# Mutations at the interface of a minibinder and an M23 peptidase domain

The starting design is an 86-residue minibinder that lays two helices across a loop-rich surface of its target, a bacterial peptidase M23 domain-containing protein.

Target sequence: MIKTGFLLVILFFNLGLGYRLPINALGRNSISSLKLTEIGEFGLLRKERPHVPAHLHTGIDIKRPTNNYQNEPIYPIFEGIVISKRQDGPYAQLIIEHGGDHKFWTVYEHISGIEVDLFDSVSTETKIARFMNRNELNKYGWQFDHFHFEILKVQPIKLKQNNLNPERLFSSYTLVAYTKEDLNKYFYDPLDFLEKHLN

Starting design: SSSFFDDPGVDVSKELQEQQLEDLEVLIFHAEILAAQAAAGNEEKLEQLKQVVKAAVSLIEDIAENGGKELLEDSELVQAFLKAIQ

Computed backbone of the complex, before any changes:
């Protein structure tokens, strides 16, 4: 009895601490399943535009894994708590706080159909959102046929909330990424992070 | 991150003025950080501060020209920034 109960606790504990890919790929455990957009790699230079200084890409832009343009799911990579929710068009965003050996945060942007609320506990099995559907892509633009994924080393900083997004308590946009030094100070490379932590 | 930096060619509908204000407040927050770093002697940060301030001023002008003046006036962060760059 004690031996059997001890084994079950160990197995359950290990299953509850696993990392998984944020997409519906077979097994959700192989980096090779992540396909990025042509400009979607971490640290790529984004040239200046009107109102936007030149900067470095703070995450990865993940393509949908299948031809499901109705309900392609997005999941957290680890268990955590929703700390910020933005519901607005092509800029919809979730920020999830995670524990483990050290606190970190994940950001999921250009998402739709958010199914979780502020302060919800989530696991790798919780569908938190989906990729945009065809109607949304036709409305907002097909450049949003991906989601932007970040892993933060530091807690994001809260900006003043606006009337459109009262549940947006934090913004990762406040983390400076104009140089590689700044980028590495505030952000993990998500592919490196996942490669290290996936089972 | 983020839609602010990933989204060249954003739709400029009226619903986007509050997003533009958020983008502006991000730029102002960056300017505050860069200013502190430049004051500590980092010359590279001074050049980046100039570029961020230029972008913030340009966005302020665009918001104001498109009917968002009240949004700018209601933001304490924007008003403090405007006073600081006089």
């Amino acid at each position: 009895m004690i031996k059997t109960g001890f084994l079950l606790v160990i197995l359950f504990f290990n299953l509850g601490l696993g990392y998984r890919l944020p997409i519906n790929a077979l097994g959700r455990n192989s980096i090779s399943s992540l396909k990025l957009t042509e400009i979607g790699e971490f640290g790529l230079l984004r040239k200046e535009r009107p109102h936007v200084p030149a900067h470095l890409h703070t995450g990865i832009d993940i393509k949908r894994p299948t031809n499901n343009y109705q309900n392609e799911p997005i999941y957290p990579i680890f268990e955590g708590i929703v700390i910020s929710k933005r519901q607005d068009g092509p800029y919809a965003q979730l920020i999830i706080e995670h524990g483990g050996d050290h606190k970190f945060w994940t950001v999921y942007e250009h998402i739709s159909g958010i199914e979780v609320d502020l302060f919800d506990s989530v696991s790798t099995e919780t569908k938190i959102a989906r990729f945009m559907n065809r109607n949304e892509l036709n409305k907002y633009g097909w450049q949003f046929d991906h989601f932007h994924f970040e892993i933060l080393k530091v807690q994001p900083i809260k900006l003043k909330q606006n009337n459109l997004n009262p549940e947006r308590l934090f913004s990762s946009y406040t983390l400076v990424a104009y140089t590689k030094e700044d980028l590495n100070k505030y952000f993990y490379d998500p592919l490196d992070f996942l490669e290290k932590h996936l089972n | 991150s983020s839609s602010f930096f990933d989204d060249p060619g954003v739709d400029v509908s009226k619903e986007l003025q509050e997003q533009q204000l958020e983008d502006l407040e991000v730029l102002i927050f960056h300017a505050e950080i860069l200013a502190a770093q430049a004051a500590a002697g980092n010359e590279e940060k001074l050049e980046q501060l100039k570029q961020v301030v230029k972008a913030a001023v340009s966005l302020i002008e665009d918001i104001a020209e498109n009917g968002g003046k009240e949004l700018l006036e209601d933001s304490e962060l924007v008003q403090a920034f405007l006073k600081a760059i006089q």

Along the binder's first helix, E22 forms a salt bridge with target R168, V26 rests on target Y173, and H30 nestles among target T174, V176 and Y178. The second helix covers target H51 and P53, meets target Y178 as well, and pairs its K45 with target D182. All structures and outcomes here come from computation, so each verdict reflects a prediction and not a measured affinity.

## H30D

Replacing binder H30 with aspartate lowers predicted affinity, and the starting design stays. The histidine hydrogen-bonds to the backbone of target Y173 and to target Y178, while its ring fills the space beside them. The mutant cannot be placed reliably, but a short, charged carboxylate would plausibly struggle to do both jobs.

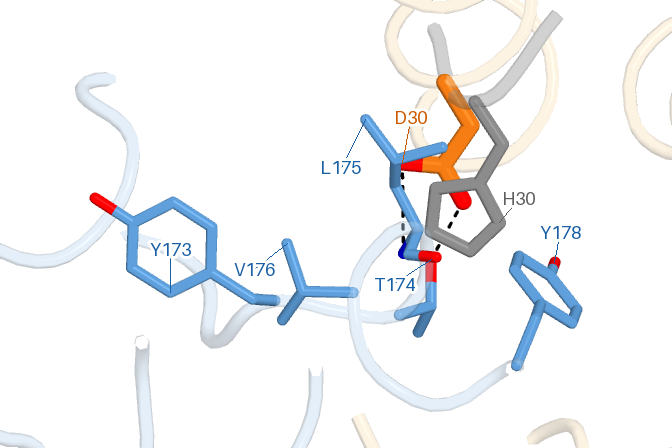
H30D beside target Y173, T174, V176 and Y178, with the old side chain gray, the new one orange and target residues blue. Only one of the repeated predictions is pictured each time, with dashes for its possible hydrogen bonds; some don't hold up in repeat predictions, and the text doesn't count them.

## Q48I

With Q48I in the binder's second helix, predicted affinity rises, making this the best design so far. Both side chains lie against target Y178, but isoleucine probably offers the ring a better nonpolar partner. Elsewhere, binder F5 and V52 pick up target P53, and the backbone of binder S1 hydrogen-bonds to target D61.

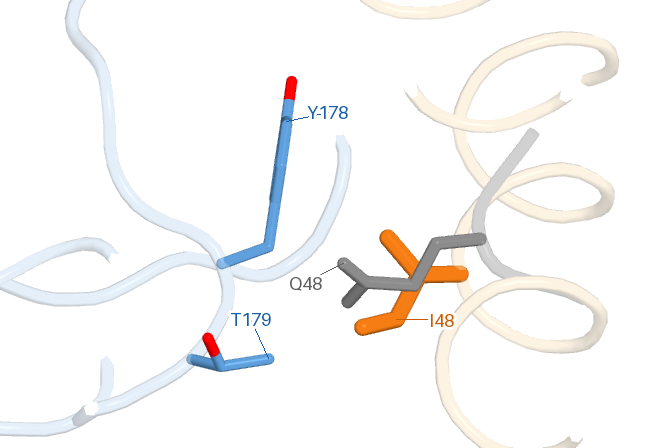
Q48I with target Y178 and T179.

## F5I

F5I, in the binder's N-terminal loop, leaves predicted affinity about where it was, so F5 stays. Isoleucine keeps the backbone hydrogen bond to target R49 and the contact with target V52, but gives up the ring's contacts with target P53 and H55. That extra reach appears to contribute little.

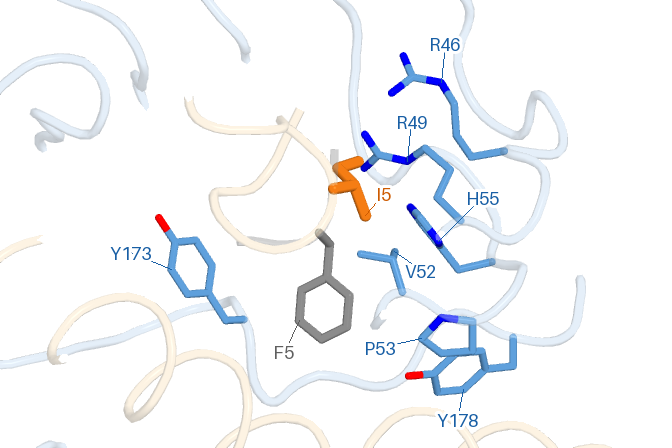
F5I among target R49, V52, P53 and H55.

## V26D

The V26D mutant is less likely to bind, by the model, and is set aside. This first-helix position meets target Y173 with either residue, though binder S3 loses its backbone hydrogen bond to that tyrosine. The likely cost is stripping water from a carboxylate to press it against an aromatic ring, where valine sits comfortably.

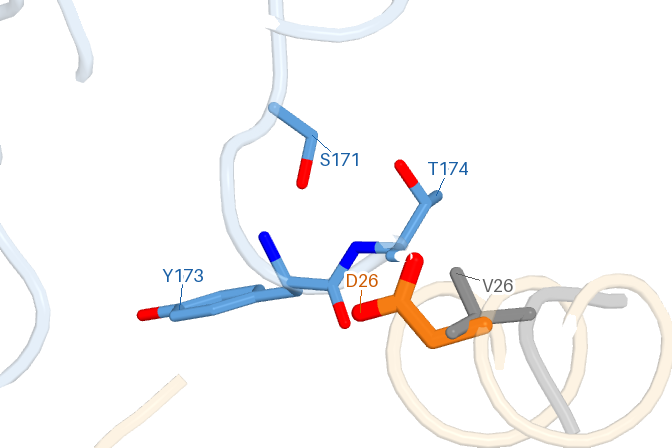
V26D near target S171, Y173 and T174.

## F5H and H30Y

Combining F5H with H30Y makes predicted affinity fall sharply, and neither is kept. The model finds no dependable arrangement for the complex, so the new contacts are unknown. Tyrosine may be too large for the niche binder H30 occupies between target Y173 and Y178, which would fit the earlier sensitivity to aspartate. A more polar ring at binder position 5, beside target V52 and P53, could also contribute.

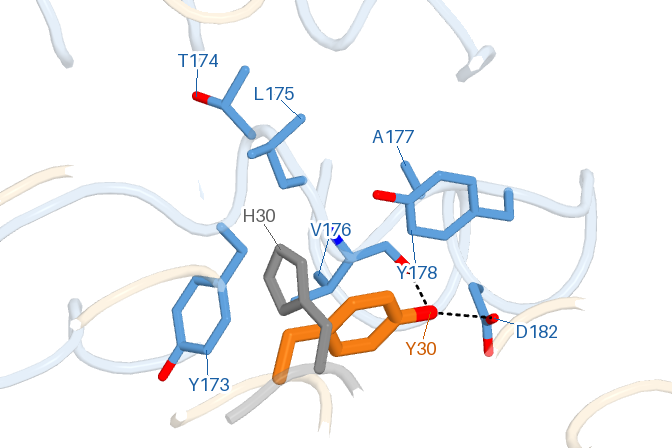
H30Y with target Y173, T174, V176 and Y178.

## E18K and K45M

Predicted affinity drops steeply with E18K and K45M, and the pair is discarded. In the first helix, lysine still lies against target L164, but the reversed charge may be unwelcome near target R168. In the second, methionine only grazes target D182 and cannot form the old salt bridge. Binder F5 also leaves target P53. This mutant alone cannot apportion the loss.

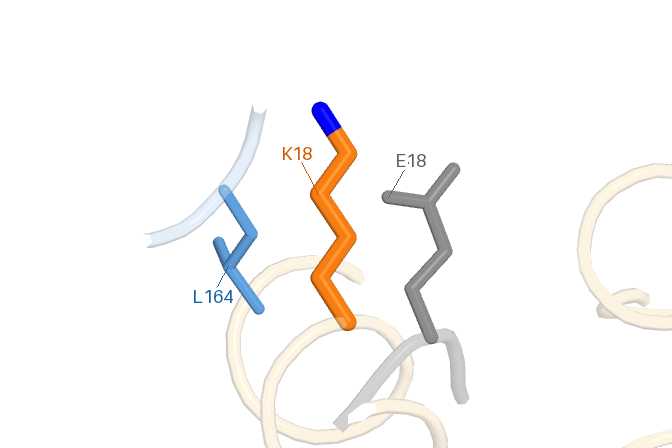
E18K next to target L164.

## S2T and A55V

Together, S2T and A55V make no appreciable difference to predicted affinity and are not retained. Binder S2 only brushes target T58, E109 and H148, and threonine finds no lasting partner. In the second helix, valine covers target H51, V52 and P53 just as alanine does, so the added bulk reaches nothing new. Binder S58 and S3 lose hydrogen bonds to target H51 and Y173, respectively.

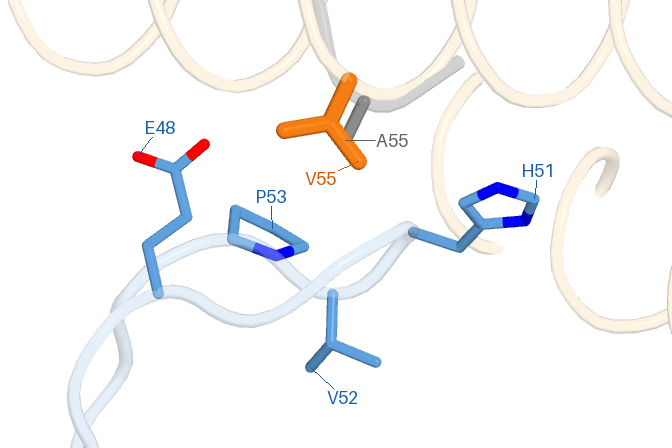
A55V facing target H51, V52 and P53.

## D23H and K45S

The mutant carrying D23H and K45S is more likely to bind, by the model, and becomes the best design so far. Binder D23, in the first helix, has no regular partner, whereas histidine hydrogen-bonds to the backbone of target H51. Serine gives up the salt bridge to target D182, but binder Q37 now hydrogen-bonds to that aspartate and binder E44 meets target T179.

The histidine's bond is an attractive explanation, although neither mutation is tested alone. The salt bridge is evidently dispensable here, which casts some suspicion on E18K in the earlier pair.

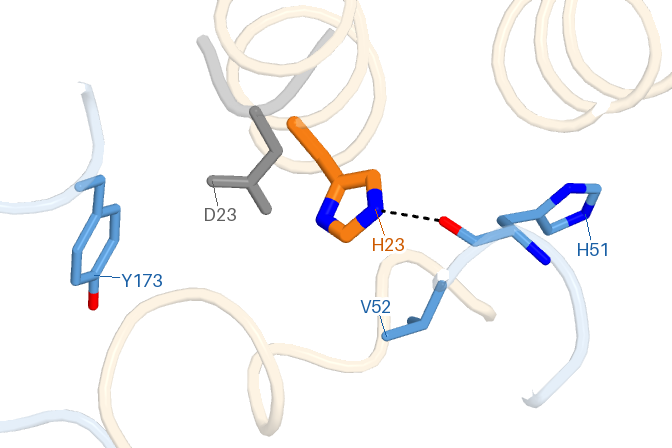
D23H with target H51, V52 and Y173.

## I33L and E44M

Introducing I33L and E44M lowers predicted affinity, so both are left behind. Binder I33 sits against target V176 from the first helix, and leucine scarcely reaches it. In the second helix, methionine preserves the glutamate's contact with target T179. Poorer fit from leucine's different branching is a reasonable inference, though removing the acid may matter too.

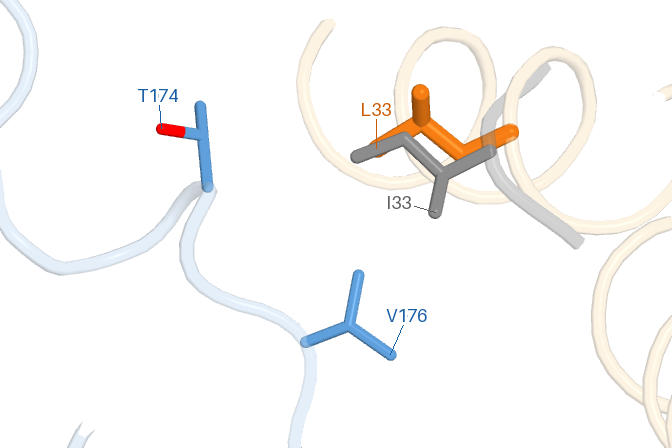
I33L beside target T174 and V176.

## Q51K

Predicted affinity holds level with Q51K, which is not carried forward. Glutamine and lysine both merely skim target P53 from the binder's second helix, so the added charge presumably stays in water.

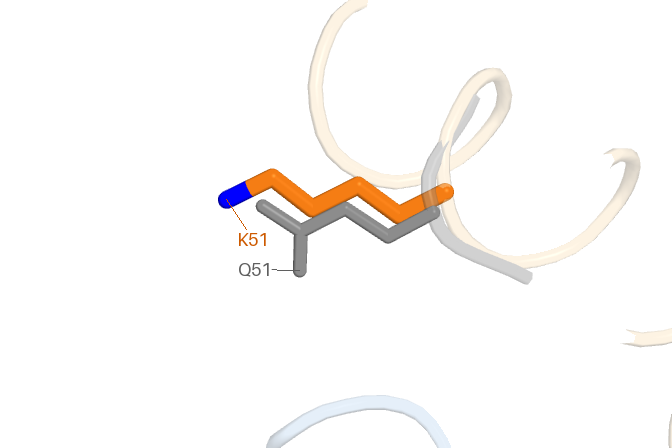
Q51K on the binder, with no target residue near enough to be drawn.

## F5W

By the model, the F5W mutant is about as likely to bind as the best design so far, and phenylalanine stays. Tryptophan keeps target H55 and reaches target T58 and Y178, but loses target V52 and the backbone hydrogen bond to target R49. Taken with F5I, this suggests that the loop accommodates hydrophobic residues of quite different sizes by trading contacts.

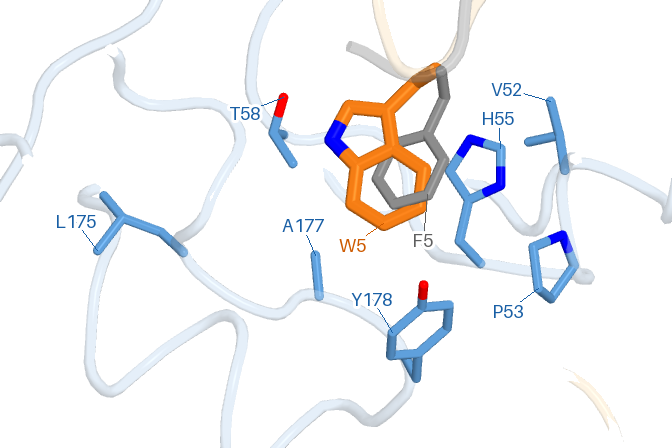
F5W among target V52, H55, T58 and Y178.

## E15W

E15W leaves predicted affinity essentially unchanged and is not adopted. The glutamate, in the binder loop leading into the first helix, has no consistent contact with the target. Tryptophan leans on target Y91 and hydrogen-bonds to it, and the backbone of binder S3 gains a bond to target E109. These additions bring no net predicted benefit.

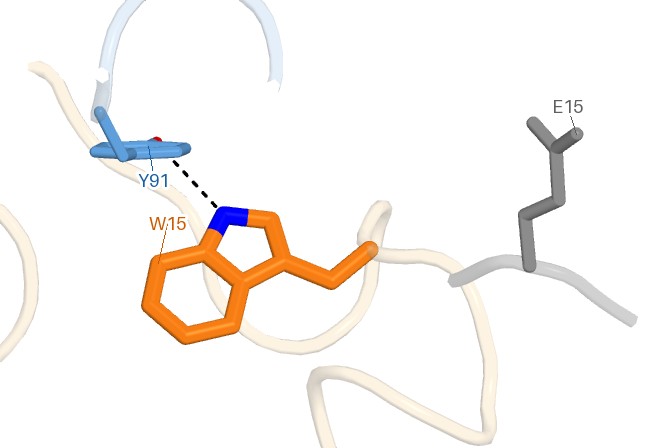
E15W near target Y91, with the old binder superimposed on the new pose.

## E15L

E15L raises predicted affinity and joins the best design so far. Leucine makes only glancing contact with target Y91, but the binder's loop changes partners. Its F4 backbone bonds to target R49 and its D6 to target H148, while F4 leaves target Y173. Binder E18 also leaves target L164.

Losing a negative charge near target D88 might help, but tryptophan removes that charge too. Leucine may suit the loop's conformation better; its direct contacts do not explain the gain.

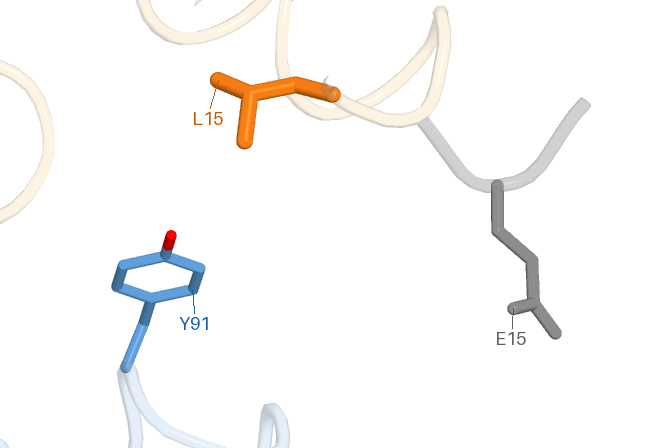
E15L near target Y91, with the old binder overlaid on the new pose.

## L27T and L34A

With L27T and L34A in the first helix, the binder is less likely to bind, by the model, and both leucines stay. L27 covers target P53 and L34 flanks target Y178, and neither smaller replacement maintains its contact. Binder V52 also loses target P53. The lost nonpolar packing seems to outweigh gains elsewhere, including a hydrogen bond from binder Q19 to target D88.

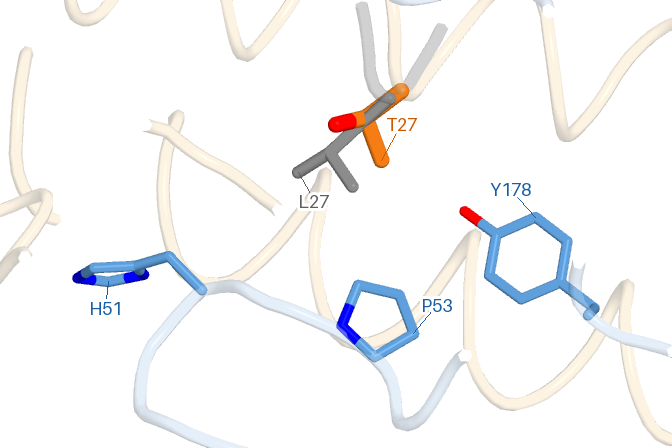
L27T with target H51, P53 and Y178.

## L27V

On its own, L27V has little effect on predicted affinity and is not kept. Valine also falls short of target P53, although binder F5 now reaches that proline. The leucine's contact therefore looks expendable, which points to L34A or to threonine's polarity as the trouble in the preceding mutant.

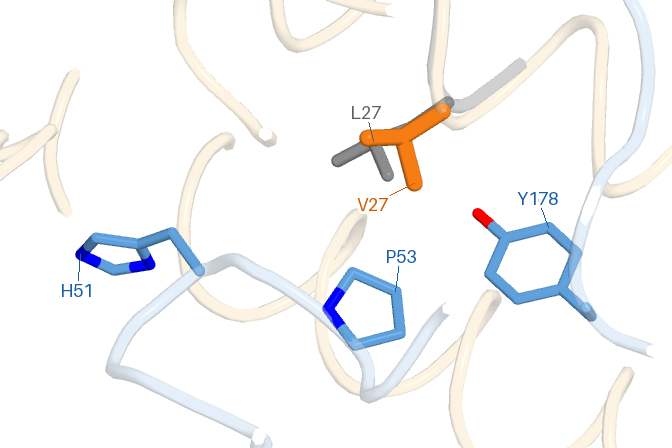
L27V with target H51, P53 and Y178.

## D7K and F29W

Predicted affinity falls when D7K is paired with F29W, so neither goes forward. In the binder's loop, lysine retains the backbone bond to target R49 and the contact with target Q143, adding a hydrogen bond to the latter's backbone. In the first helix, tryptophan stays on target T174 and bonds to its backbone, but loses target I157. That loss or the charge reversal could be responsible; the contacts do not settle it.

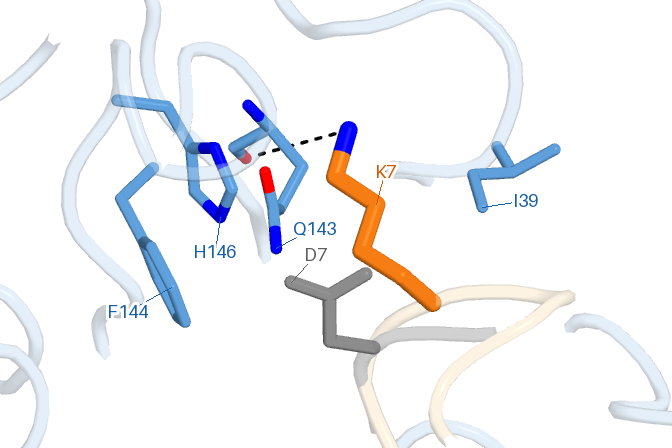
D7K near target I39, Q143, F144 and H146.

## Q19K and D62Y

Q19K with D62Y raises predicted affinity, and both are carried forward. Binder Q19, in the first helix, only brushes target D88 and Y91. Lysine forms a salt bridge with that aspartate and lies along the tyrosine, despite the nearby positive charge of target R86. In the second helix, Y62 replaces the aspartate's hydrogen bond to target H51 with packing against it. Binder D6 also switches its hydrogen bond from target H148 to H55. Charge pairing and aromatic packing are both plausible benefits, and their shares cannot be separated.

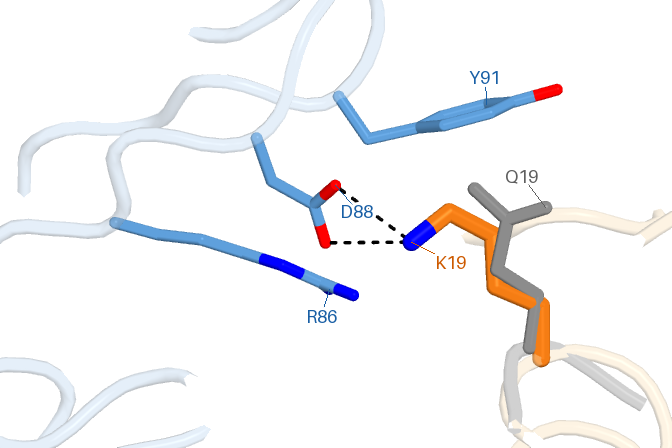
Q19K among target R86, D88 and Y91.

## P8D and V10G

When P8D and V10G enter the binder's N-terminal loop, predicted affinity falls, and the best design so far stands. Binder P8 rests against target I39 and R46. Aspartate keeps only the contact with I39 and brings its negative charge close to that of target D61. Glycine loses the backbone hydrogen bond that V10 makes to target R49. Nearby, binder F4 leaves target Y91, and the backbones of binder F5 and D6 lose their bonds to target R49 and R46, respectively. Charge repulsion and a more flexible backbone could each loosen the loop's hold, but neither mutation is tested alone.

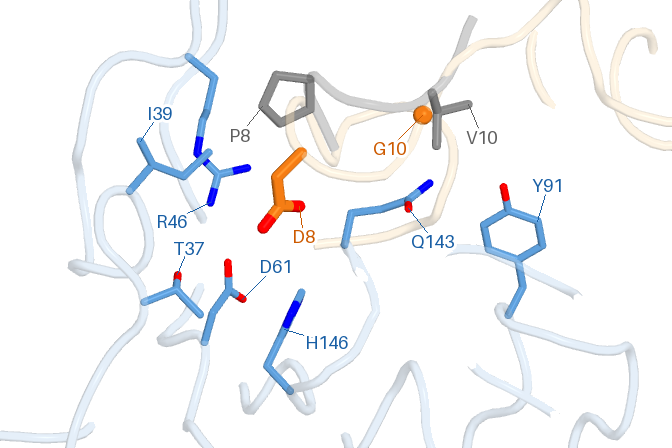
P8D and V10G near target I39, R46, D61 and Y91.

## The design with E15L, Q19K, D23H, K45S, Q48I and D62Y

This combination is the best overall, with a confidently modelled interface and predicted affinity far above that of the start.

Final design: SSSFFDDPGVDVSKLLQEKQLEHLEVLIFHAEILAAQAAAGNEESLEILKQVVKAAVSLIEYIAENGGKELLEDSELVQAFLKAIQ

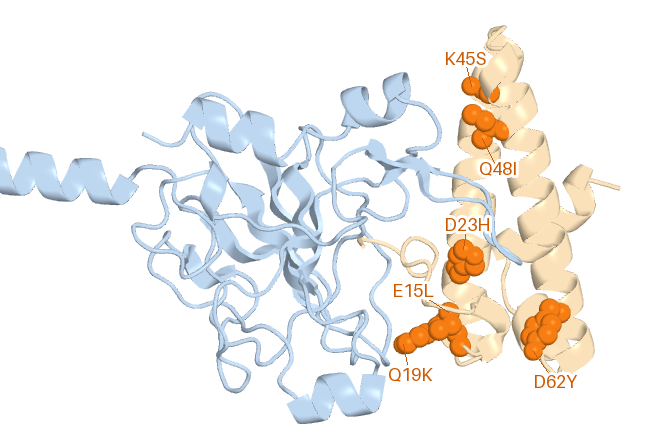
The final complex, with the target pale blue, the binder pale orange and side chains that differ from the start as orange spheres.

## What this target wants from a binder

The predictions favor nonpolar cover for the target loop from Y173 to Y178. Binder V26 meets target Y173, F29 meets target T174 and I33 meets target V176, while binder L34, I48 and V52 gather around target Y178. Within this patch they favor histidine at binder position 30, which combines a compact ring with hydrogen bonds. Single mutations support the choices at 26, 30 and 48, whereas the evidence at 29, 33 and 34 comes from pairs.

Around target H51, the favored binder offers hydrogen bonds from H23 and S58 and packing from A55, L59 and Y62. Its charges complement the target's, with K19 facing target D88 and E22 facing target R86 and R168. Binder H23, K19 and Y62 each arrive with a second mutation, so their individual worth is uncertain. The binder's N-terminal loop holds target R46 and R49 largely through backbone hydrogen bonds, and leucine is preferred to glutamate or tryptophan at position 15. There is latitude for other hydrophobic residues at binder positions 5 and 27, and for lysine at 51.

The predictions argue against aspartate at binder position 26 or 30. More tentatively, they disfavor tyrosine at 30, trimming L34, reversing the charge at 7 or 18, and placing aspartate at 8 or glycine at 10. An added hydrogen bond or a larger side chain does not by itself raise predicted affinity, so each needs weighing against the packing it displaces.